# Supplementary Note: Sequential Substitutions in a Nanobody Directed at a SgcJ/EcaC Family Oxidoreductase

The target was a SgcJ/EcaC family oxidoreductase from Actinomycetes, and the binder was a nanobody. Each chain is numbered sequentially from its first residue shown.

Target sequence: MTGEAARTTDTDRTRAVWATMARGWKAGSAELFASIFAEDVDFISVRGTAEKGRERVRARHALLFEGQYRDTVLEIRPDLVRHLRGGAVIVHATTRVIRPDGSSMSLTHAQAVLVEDAGAWHIAAFHNMIPAVP

Starting binder sequence: QVQLQESGGGLVQAGGSLRLSCAASGTTFIISIMGWYRQAPGKERELVAGIARSGIADYADSVKSRFTISRDNAKNTVYLQMNSLKPEDTAVYYCAAEGLYNILKQYWGQGTQVTVSS

In silico complex, binder last:
Amino acid sequence: MTGEAARTTDTDRTRAVWATMARGWKAGSAELFASIFAEDVDFISVRGTAEKGRERVRARHALLFEGQYRDTVLEIRPDLVRHLRGGAVIVHATTRVIRPDGSSMSLTHAQAVLVEDAGAWHIAAFHNMIPAVP
Amino acid sequence: QVQLQESGGGLVQAGGSLRLSCAASGTTFIISIMGWYRQAPGKERELVAGIARSGIADYADSVKSRFTISRDNAKNTVYLQMNSLKPEDTAVYYCAAEGLYNILKQYWGQGTQVTVSS
Repeated sequence: MTGEAARTTDTDRTRAVWATMARGWKAGSAELFASIFAEDVDFISVRGTAEKGRERVRARHALLFEGQYRDTVLEIRPDLVRHLRGGAVIVHATTRVIRPDGSSMSLTHAQAVLVEDAGAWHIAAFHNMIPAVP
Repeated sequence: QVQLQESGGGLVQAGGSLRLSCAASGTTFIISIMGWYRQAPGKERELVAGIARSGIADYADSVKSRFTISRDNAKNTVYLQMNSLKPEDTAVYYCAAEGLYNILKQYWGQGTQVTVSS
């Protein structure tokens, strides 16, 4: 009983994080994209490169939105939302990057740890990967 | 497809400067981002700097303010000006190019050694 109500509330609250991520991506706005990450986020990209901090994530994506991600759309589907003790939330998500011609550029799996501070949810840890089996 | 040719590496005393160059040839129209990575013995390869065709650049924190990346789109050439060099900058520096709309395809140069003596 308690787990279901908490999951529903956390799912609603975390939807804004993914919506903002997708909106930032579509706009090519590294500032908006990075805003949903904690200031001290631990970020691991799809290629396995580690970045520390919101500013590093912003700077890297400013470059990517002018390069390989230019004019692409990000689709995000949370597959698992699980509440941890202390209020953190683990999310497993499937993400797709869609090219301007509508074709899929990538399909990835991500794990994210979300934390709430002052009523806002942020990603404290993010790890993206390409699954070996699609 | 795409070939990358690096130049400008060498031996320099701490506090000195070097300028690396990397020229791309082949099907260069598919290149979106060019940049530099480095690898010191026993360490993983790390990003140093990257630059888009527009001139927007990104730098690793360890080199920010000391290194400057620039790009000549007409020549398909990227440059790395390295100032105030430190012994910890000693590494093989690799030019890299990234393809437009291809998340995994990177093109690499052969690497050029930079050695900073104390």

All structures and outcomes below were computed, and none has been tested at the bench.

## 1. Ile56 to Val

What Ile56 to Val produced, where the target was concerned, was predicted tighter binding. Residue 56 lies in CDR2 of the binder, where Ile56 packed against the target's Glu66. Val56 kept that contact with one carbon fewer. Elsewhere, the binder's Glu98 lost its salt bridge with the target's Arg60, so the gain did not come from added contacts. A slightly slimmer hydrophobic side chain may simply suit this spot better. The mutant became the current lead.

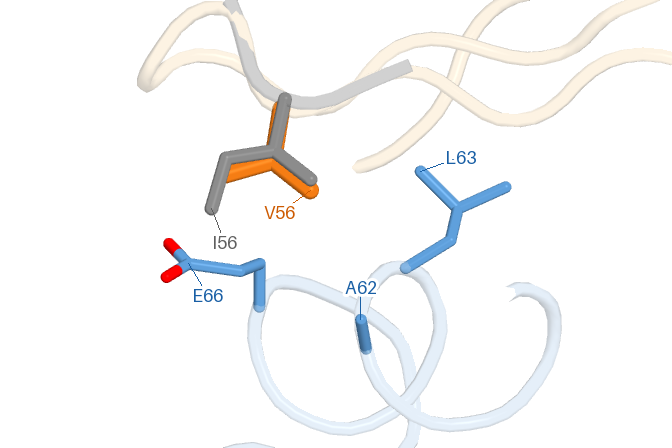
Close-up of Ile56 to Val, with the old side chain in gray, the new one in orange and the target's Ala62, Leu63 and Glu66 in blue. The close-ups each come from a single predicted structure, whose polar contacts are dashed; the discussion ignores those that don't recur across predictions.

## 2. Gly50 to Ile, Asn102 to Leu and Lys105 to Thr

Introduced together into the current lead, Gly50 to Ile, Asn102 to Leu and Lys105 to Thr were predicted to impair binding to the target severely. Gly50, in CDR2, had only a marginal contact with the target's Leu63, and Lys105, in CDR3, a similarly slight one with Gln68. Asn102, also in CDR3, gave a hydrogen bond from its backbone to Gln68. The modelling settled on no reliable placement for the mutant, so its new contacts cannot be read. Bulk replacing Gly50 may have contributed, but the three effects cannot be separated. The current lead was retained.

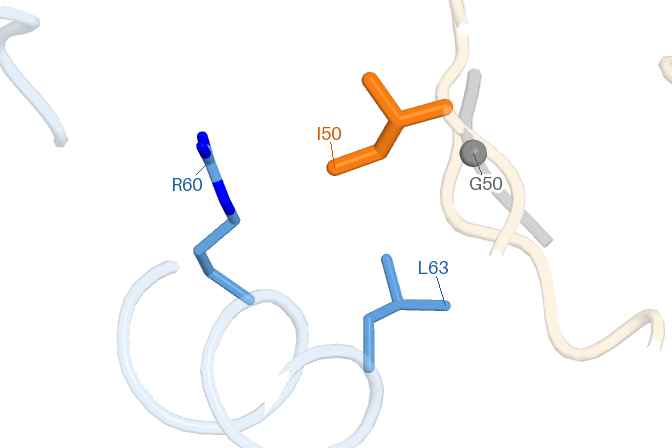
Close-up of Gly50 to Ile, with the target's Arg60 and Leu63 drawn.

## 3. Ile33 to Asn, Ala52 to Leu and Asn102 to Asp

The mutant with Ile33 to Asn, Ala52 to Leu and Asn102 to Asp was built from the current lead. Toward the target, it was predicted to be by far the weaker binder. Ile33, in CDR1, had packed on the target's Leu63 and Gly67; Ala52, in CDR2, on Glu66; and Asn102, in CDR3, had hydrogen-bonded to Gln68 through its backbone. Again no trustworthy complex emerged. One plausible factor is the polar Asn33 facing the greasy Leu63, although any of the three substitutions could be responsible. The current lead was unchanged.

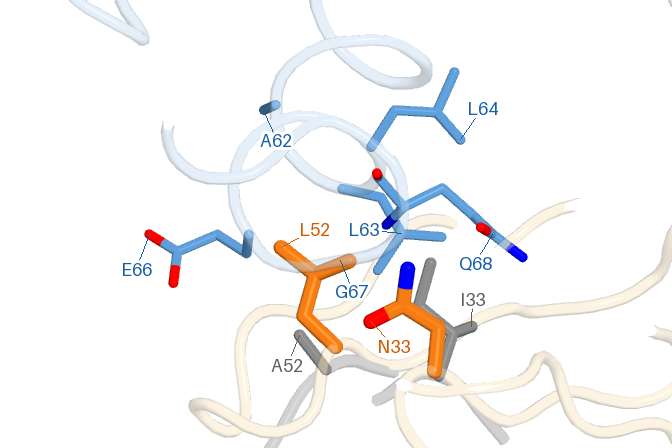
Close-up of Ile33 to Asn and Ala52 to Leu, the mutant laid onto the earlier design's pose, with the target's Ala62, Leu63, Leu64, Glu66, Gly67 and Gln68 drawn.

## 4. Ile103 to Asn

The comment attached to Ile103 to Asn was that it seemed not to matter for predicted binding. Ile103, in CDR3, had packed on the target's Val46, Arg47, Gln68, Tyr69 and Met105, and its backbone had hydrogen-bonded to Arg47. Asn103 gave up all of these and formed a hydrogen bond to Arg99 instead. The polar contact may have offset the lost hydrophobic packing, which would mean that the packing was worth less than its extent suggested. With no gain predicted, Ile103 remained in the current lead.

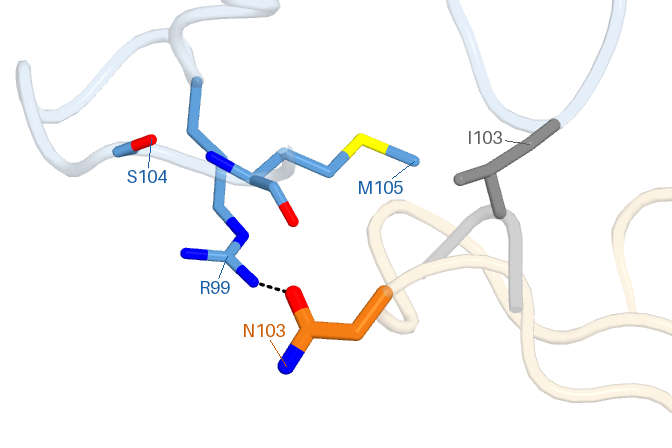
Close-up of Ile103 to Asn, the old binder laid onto the new pose, with the target's Arg99, Ser104 and Met105 drawn.

## 5. Val56 to Ala

The Val56 to Ala form of the binder was predicted to grip the target less tightly. Position 56 still packed on the target's Glu66, but Ile33 lost its contact with Gly67, Asp58 its packing on Ala59, and Tyr101 its backbone hydrogen bond with Gln68. New contacts did not compensate: Ser32 hydrogen-bonded to Gln68, Leu100 packed on Gln68, and Glu98 regained its salt bridge with Arg60. Ala is probably too small to fill the space that Val occupies. Val56 was kept.

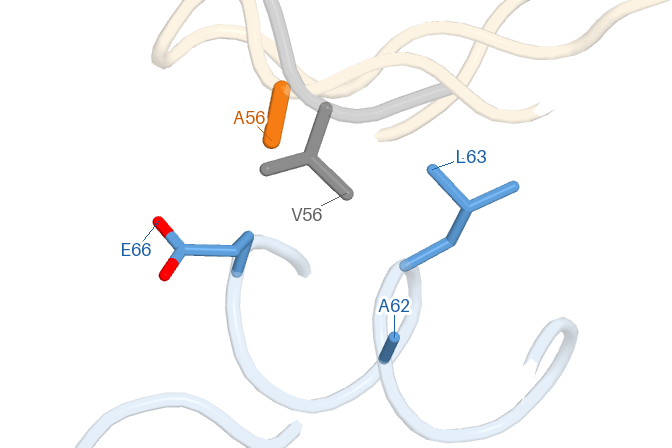
Close-up of Val56 to Ala, with the target's Ala62, Leu63 and Glu66 drawn.

## 6. Ile103 to Glu

What Ile103 to Glu produced, where the target was concerned, was essentially unaltered predicted binding. Glu103 still packed on the target's Val46, Tyr69 and Met105, though no longer on Arg47 or Gln68. Its backbone hydrogen-bonded to both Arg47 and Gln68, and a further hydrogen bond reached Tyr69. As with Asn at this position, new polar contacts may have balanced the lost packing. The current lead stayed as it was, with Ile103.

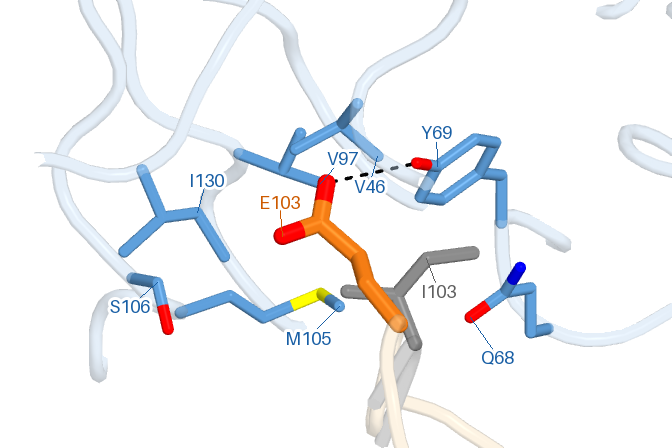
Close-up of Ile103 to Glu, with the target's Val46, Gln68, Tyr69, Val97, Met105, Ser106 and Ile130 drawn.

## 7. Ile103 to Phe

Swapped into the current lead, Ile103 to Phe was predicted to impair binding to the target. Phe103 packed on the target's Val46, Gln68, Tyr69, Met105 and Ser106, but lost the backbone hydrogen bond to Arg47. Nearby, Tyr101 lost its backbone hydrogen bond with Gln68 and another to the backbone of Arg70, while Ile33 lost Gly67. Glu98 regained its bridge to Arg60, Ser32 a hydrogen bond to Gln68, and Leu104 a contact with Val46. The larger aromatic ring may have fitted only by disturbing its neighbors. The substitution was dropped.

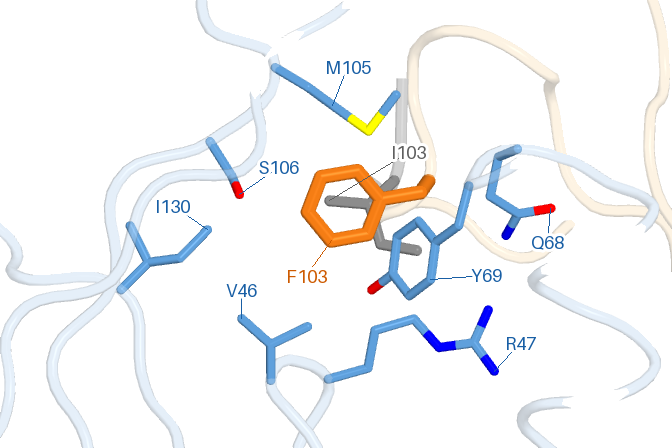
Close-up of Ile103 to Phe, with the target's Val46, Arg47, Gln68, Tyr69, Met105, Ser106 and Ile130 drawn.

## 8. Ile51 to Tyr

The Ile51 to Tyr mutant was built from the current lead. Toward the target, it was predicted to be the weaker binder. Residue 51 sits in CDR2 at the margin of the interface, and both Ile51 and Tyr51 made only a faint contact with the target's Leu63. The one other change was a gain, with Ser54 packing on Glu66. The contacts therefore do not explain the result. The current lead kept Ile51.

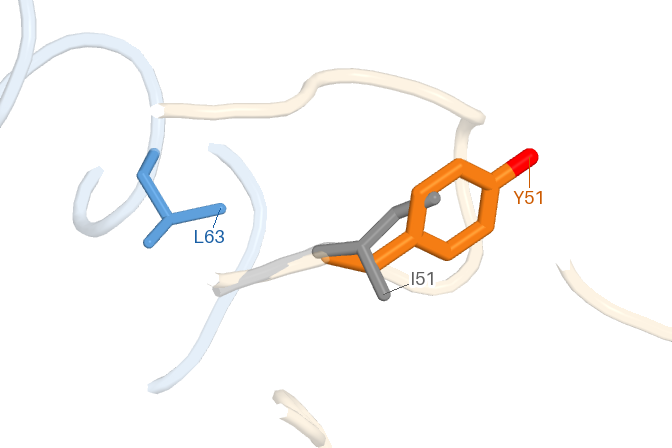
Close-up of Ile51 to Tyr, with the target's Leu63 drawn.

## 9. Glu98 to Asp, Leu100 to Pro and Ile103 to Asn

The comment attached to Glu98 to Asp, Leu100 to Pro and Ile103 to Asn was that together they seemed to help predicted binding. All three residues are in CDR3, and all three lost contacts. Glu98 had bridged to the target's Arg47 and both packed on and hydrogen-bonded to Gln68; Asp98 made no steady contact. Leu100 had packed on Gly67 and Arg70, whereas Pro100 touched nothing consistently. Asn103 kept only slight contacts with Gln68 and Met105.

Tyr101, by contrast, now packed on Glu66 and Gly67 and hydrogen-bonded to Arg70, in exchange for its earlier backbone hydrogen bond with Gln68, its bond to the backbone of Arg70 and its packing on Thr72. This new placement of Tyr101 may underlie the gain. Ile103 to Asn had been neutral alone, but the shares of the other two cannot be told apart. All three substitutions were carried into the new current lead.

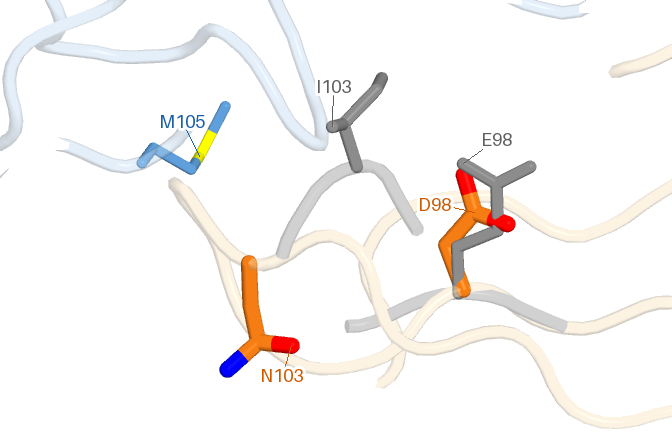
Close-up of Ile103 to Asn and Glu98 to Asp, the old binder laid onto the new pose, with the target's Met105 drawn.

## 10. Ser54 to Thr, Tyr101 to Leu and Leu104 to Ile

The form of the binder with Ser54 to Thr, Tyr101 to Leu and Leu104 to Ile was predicted to grip the target far less tightly. In CDR2, Thr54 preserved the hydrogen bond to the target's Glu66. In CDR3, Leu101 packed only on Arg70, losing Glu66, Gly67 and the hydrogen bond to Arg70. Ile104 exchanged packing on Gln68 and Met105 for a backbone hydrogen bond to Arg47. Leu has neither the ring nor the hydroxyl of Tyr, which probably mattered, though the Leu104 change may have contributed. The current lead stood.

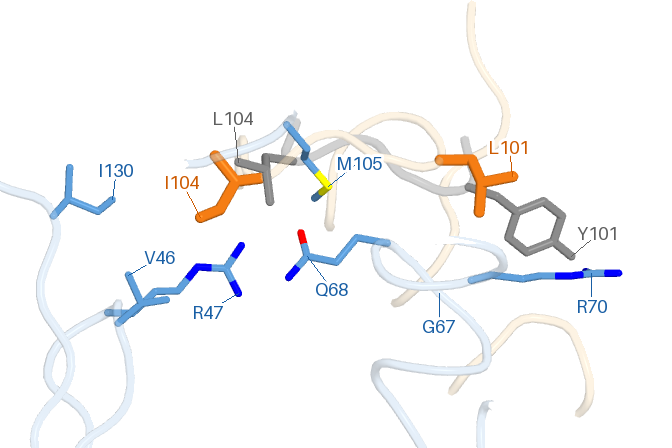
Close-up of Leu104 to Ile and Tyr101 to Leu, with the target's Val46, Arg47, Gly67, Gln68, Arg70, Met105 and Ile130 drawn.

## 11. Ile33 to Val, Val56 to Pro and Tyr101 to Arg

What Ile33 to Val, Val56 to Pro and Tyr101 to Arg produced, where the target was concerned, was much weaker predicted binding. Val33 still packed on the target's Leu63 but not on Gly67. Pro56 lost the packing on Ala62 and Glu66, keeping only weak contacts with Leu63 and Glu66. Arg101 still packed on Arg70, but lost Glu66, Gly67 and the hydrogen bond. Placing one positive charge beside another was probably unfavorable, although the three substitutions were not tested apart. None was retained.

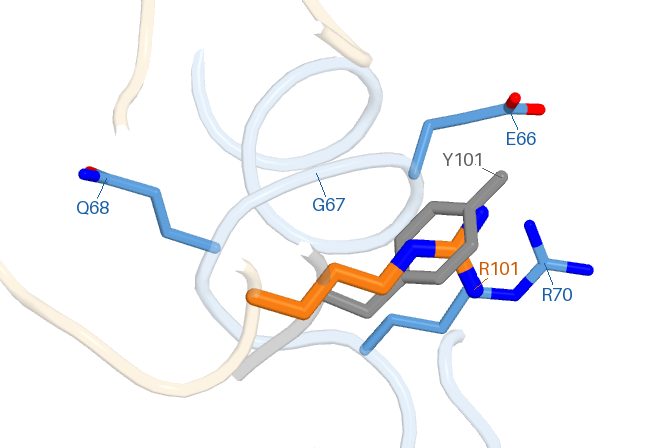
Close-up of Tyr101 to Arg, with the target's Glu66, Gly67, Gln68 and Arg70 drawn.

## 12. Gly99 to Leu

Swapped into the current lead, Gly99 to Leu was predicted to impair binding to the target. Gly99, in CDR3, had no steady contact of its own, and Leu99 only grazed the target's Gln68. The larger change was at Tyr101, which lost Glu66, Gly67 and its hydrogen bond to Arg70 while gaining Thr72. A new salt bridge from Asp98 to Arg47 and packing of Ile33 on Leu64 did not make up the difference. The added side chain may have displaced Tyr101 indirectly. Gly99 was kept.

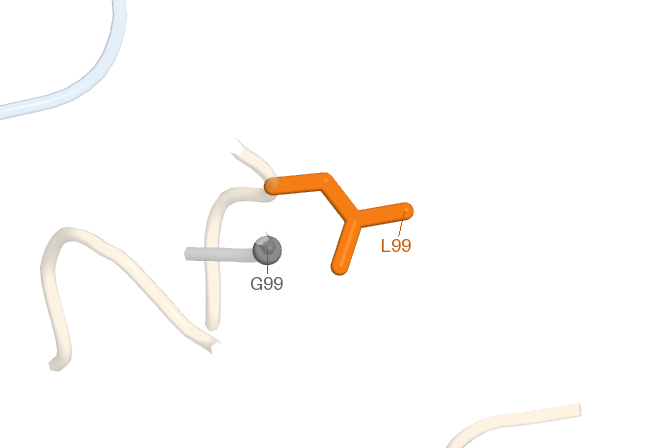
Close-up of Gly99 to Leu, where no target residue is close enough to be drawn.

## 13. Ile33 to Tyr, Gly50 to Asn and Leu104 to Phe

The mutant with Ile33 to Tyr, Gly50 to Asn and Leu104 to Phe was built from the current lead. Toward the target, it was predicted to be much the weaker binder. Ile33 had packed on the target's Leu63 and Gly67, Leu104 on Gln68 and Met105, and Gly50 had lightly touched Leu63. The model offered no dependable arrangement to compare with these. All three substitutions added bulk, which may have been more than the interface could absorb, but no single one can be blamed. The current lead was unaffected.

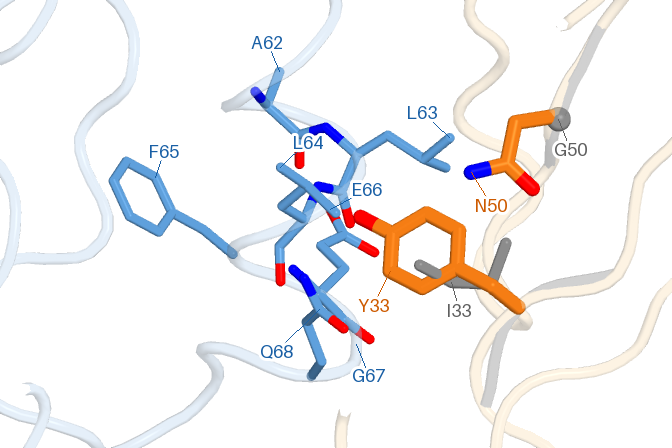
Close-up of Ile33 to Tyr and Gly50 to Asn, the mutant laid onto the earlier design's pose, with the target's Ala62, Leu63, Leu64, Phe65, Glu66, Gly67 and Gln68 drawn.

## 14. Gly50 to Phe, Asn102 to Val and Gln106 to Tyr

The comment attached to Gly50 to Phe, Asn102 to Val and Gln106 to Tyr was that together they seemed to hurt predicted binding badly. In the current lead, Asn102 shared backbone hydrogen bonds with the target's Gly67 and Gln68, made another from its backbone to Arg99, and used its side chain to bond to the backbone of Arg70. It also packed on Pro100. Gly50 and Gln106 had only slight contacts, with Leu63 and Arg47 respectively. The mutant's pose was too uncertain to interpret. Val cannot replace the side-chain hydrogen bond of Asn, a likely but unisolated cost. The lead did not change.

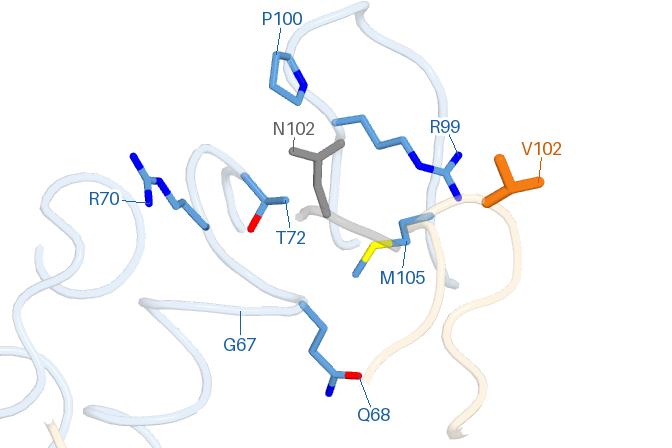
Close-up of Asn102 to Val, the mutant laid onto the earlier design's pose, with the target's Gly67, Gln68, Arg70, Thr72, Arg99, Pro100 and Met105 drawn.

## 15. Ile33 to Phe, Leu104 to Tyr and Gln106 to Tyr

The form of the binder with Ile33 to Phe, Leu104 to Tyr and Gln106 to Tyr was predicted to grip the target less tightly. The binder shifted on the surface. Tyr104 gained many contacts, among them the target's Val46, Tyr69, Ser106 and Ile130, and Tyr106 packed on Arg47. Phe33, however, kept Leu63 but lost Gly67, Val56 lost Ala62, and Tyr101 left Glu66 and Gly67 for Arg99 and the target's Asp101. The new aromatic contacts probably came at the expense of established ones. The set was not adopted.

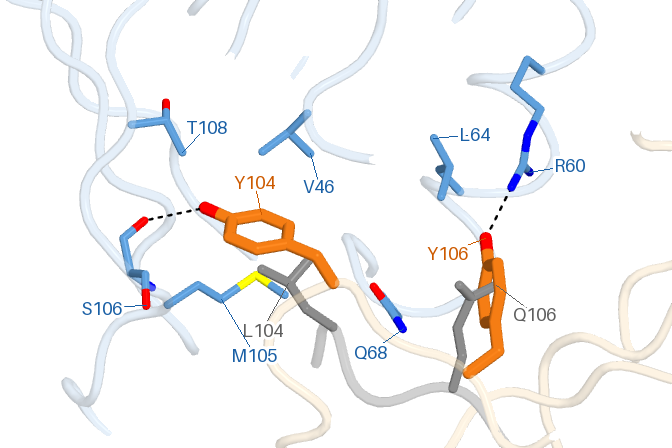
Close-up of Leu104 to Tyr and Gln106 to Tyr, the old binder laid onto the new pose, with the target's Val46, Arg60, Leu64, Gln68, Met105, Ser106 and Thr108 drawn.

## 16. Asn102 to Lys

What Asn102 to Lys produced, where the target was concerned, was much weaker predicted binding. Lys102 formed a salt bridge with the target's Asp71, packed on Thr72, Arg99 and Pro100, and kept backbone hydrogen bonds to Gln68 and Arg99. It lost the backbone bond with Gly67 and the side-chain bond to the backbone of Arg70. Tyr101 also lost Glu66 and its hydrogen bond to Arg70. A positive charge near Arg70 and Arg99 was probably unwelcome despite the bridge to Asp71. Asn102 remained.

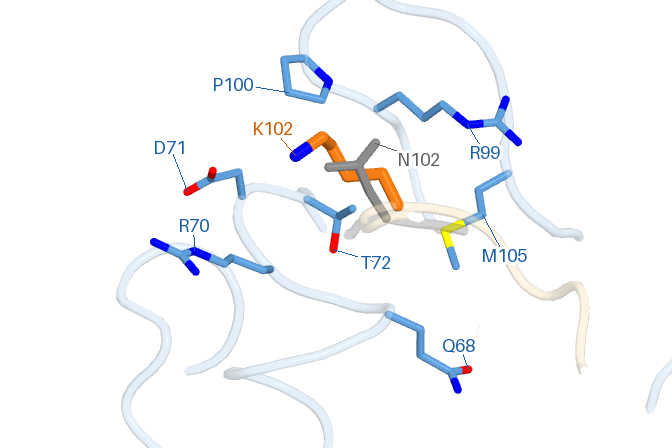
Close-up of Asn102 to Lys, with the target's Gln68, Arg70, Asp71, Thr72, Arg99, Pro100 and Met105 drawn.

## 17. Ser32 to Met, Ile51 to Met and Tyr101 to Ile

Swapped into the current lead together, Ser32 to Met, Ile51 to Met and Tyr101 to Ile were predicted to impair binding to the target severely. Met32, in CDR1, replaced Ser32's packing on the target's Gly67 with loose contacts to Glu66, Gly67 and Arg70. Met51 barely reached Leu63, as Ile51 had. Ile101 still packed on Gly67 and Arg70, but lost Glu66 and the hydrogen bond to Arg70. An aliphatic side chain cannot supply that bond, a probable though unisolated part of the loss. The lead was left alone.

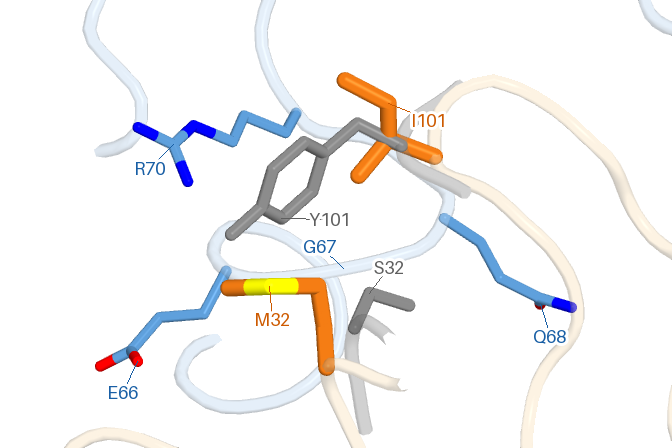
Close-up of Tyr101 to Ile and Ser32 to Met, with the target's Glu66, Gly67, Gln68 and Arg70 drawn.

## 18. Ile51 to Gly, Asp58 to Glu and Asn103 to Leu

The mutant with Ile51 to Gly, Asp58 to Glu and Asn103 to Leu was built from the current lead. Toward the target, it was predicted to be far the weaker binder. Asp58, in CDR2, had bridged to both Arg56 and Arg60 of the target; Glu58 kept only Arg60. Tyr59 lost its backbone hydrogen bond to Arg56, and Tyr101 its packing on Glu66 and Gly67. Leu103 gained Val46, Tyr69 and Ser106, and Gly51 made the same faint contact as Ile51. The longer acid may be less able to serve both arginines, but the loss cannot be assigned to it alone. The current lead was retained.

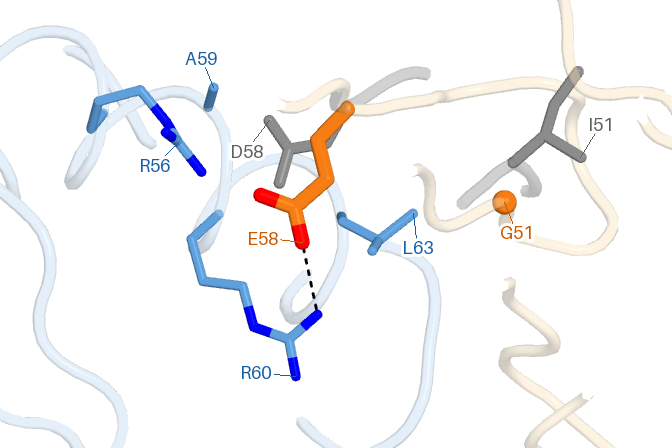
Close-up of Asp58 to Glu and Ile51 to Gly, with the target's Arg56, Ala59, Arg60 and Leu63 drawn.

## Final design

The overall best was the mutant from section 9, carrying Val56, Asp98, Pro100 and Asn103. It was predicted to bind far better than the starting design.

Final binder sequence: QVQLQESGGGLVQAGGSLRLSCAASGTTFIISIMGWYRQAPGKERELVAGIARSGVADYADSVKSRFTISRDNAKNTVYLQMNSLKPEDTAVYYCAADGPYNNLKQYWGQGTQVTVSS

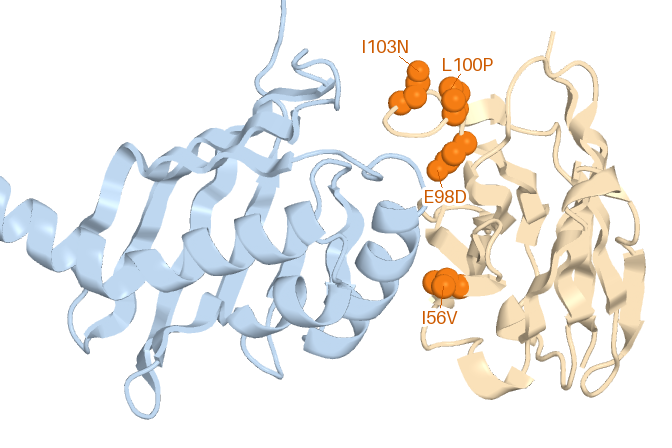
The whole final complex, with the target in pale blue, the binder in pale orange and the side chains that differ from the start shown as orange spheres.

## What this target wants from a binder

The predictions favor a compact hydrophobic patch, an acid beside it and a polar, precisely placed CDR3. At position 56, Val was preferred to both Ile and Ala, which points to a medium-sized hydrophobic side chain near the target's Ala62 and Glu66. Ile33 supplies packing on Leu63 and Gly67. Its replacements with Asn, Val, Tyr and Phe all appeared in weaker combinations, so Ile is the safer choice, not a proven requirement. Asp58 suits the pair Arg56 and Arg60, with the same reservation about Glu.

In CDR3, Tyr101 offers both a ring and a hydrogen bond around Glu66, Gly67 and Arg70. Leu, Arg and Ile there all accompanied large predicted losses, though never alone. Asn102 is best kept: Lys was strongly unfavorable by itself, and Leu, Asp and Val featured in failed combinations. Position 103 is more forgiving, since Asn and Glu matched Ile while Phe was worse.

The predictions also advise against adding bulk at Gly99, which weakened binding on its own, and suggest caution at Gly50, where every larger residue came in a poor combination. Extra positive charge near Arg70 and Arg99 is best avoided. Finally, more contacts did not reliably mean better predicted binding; preserving the placement of Tyr101 and Asn102 appears to be the sounder goal.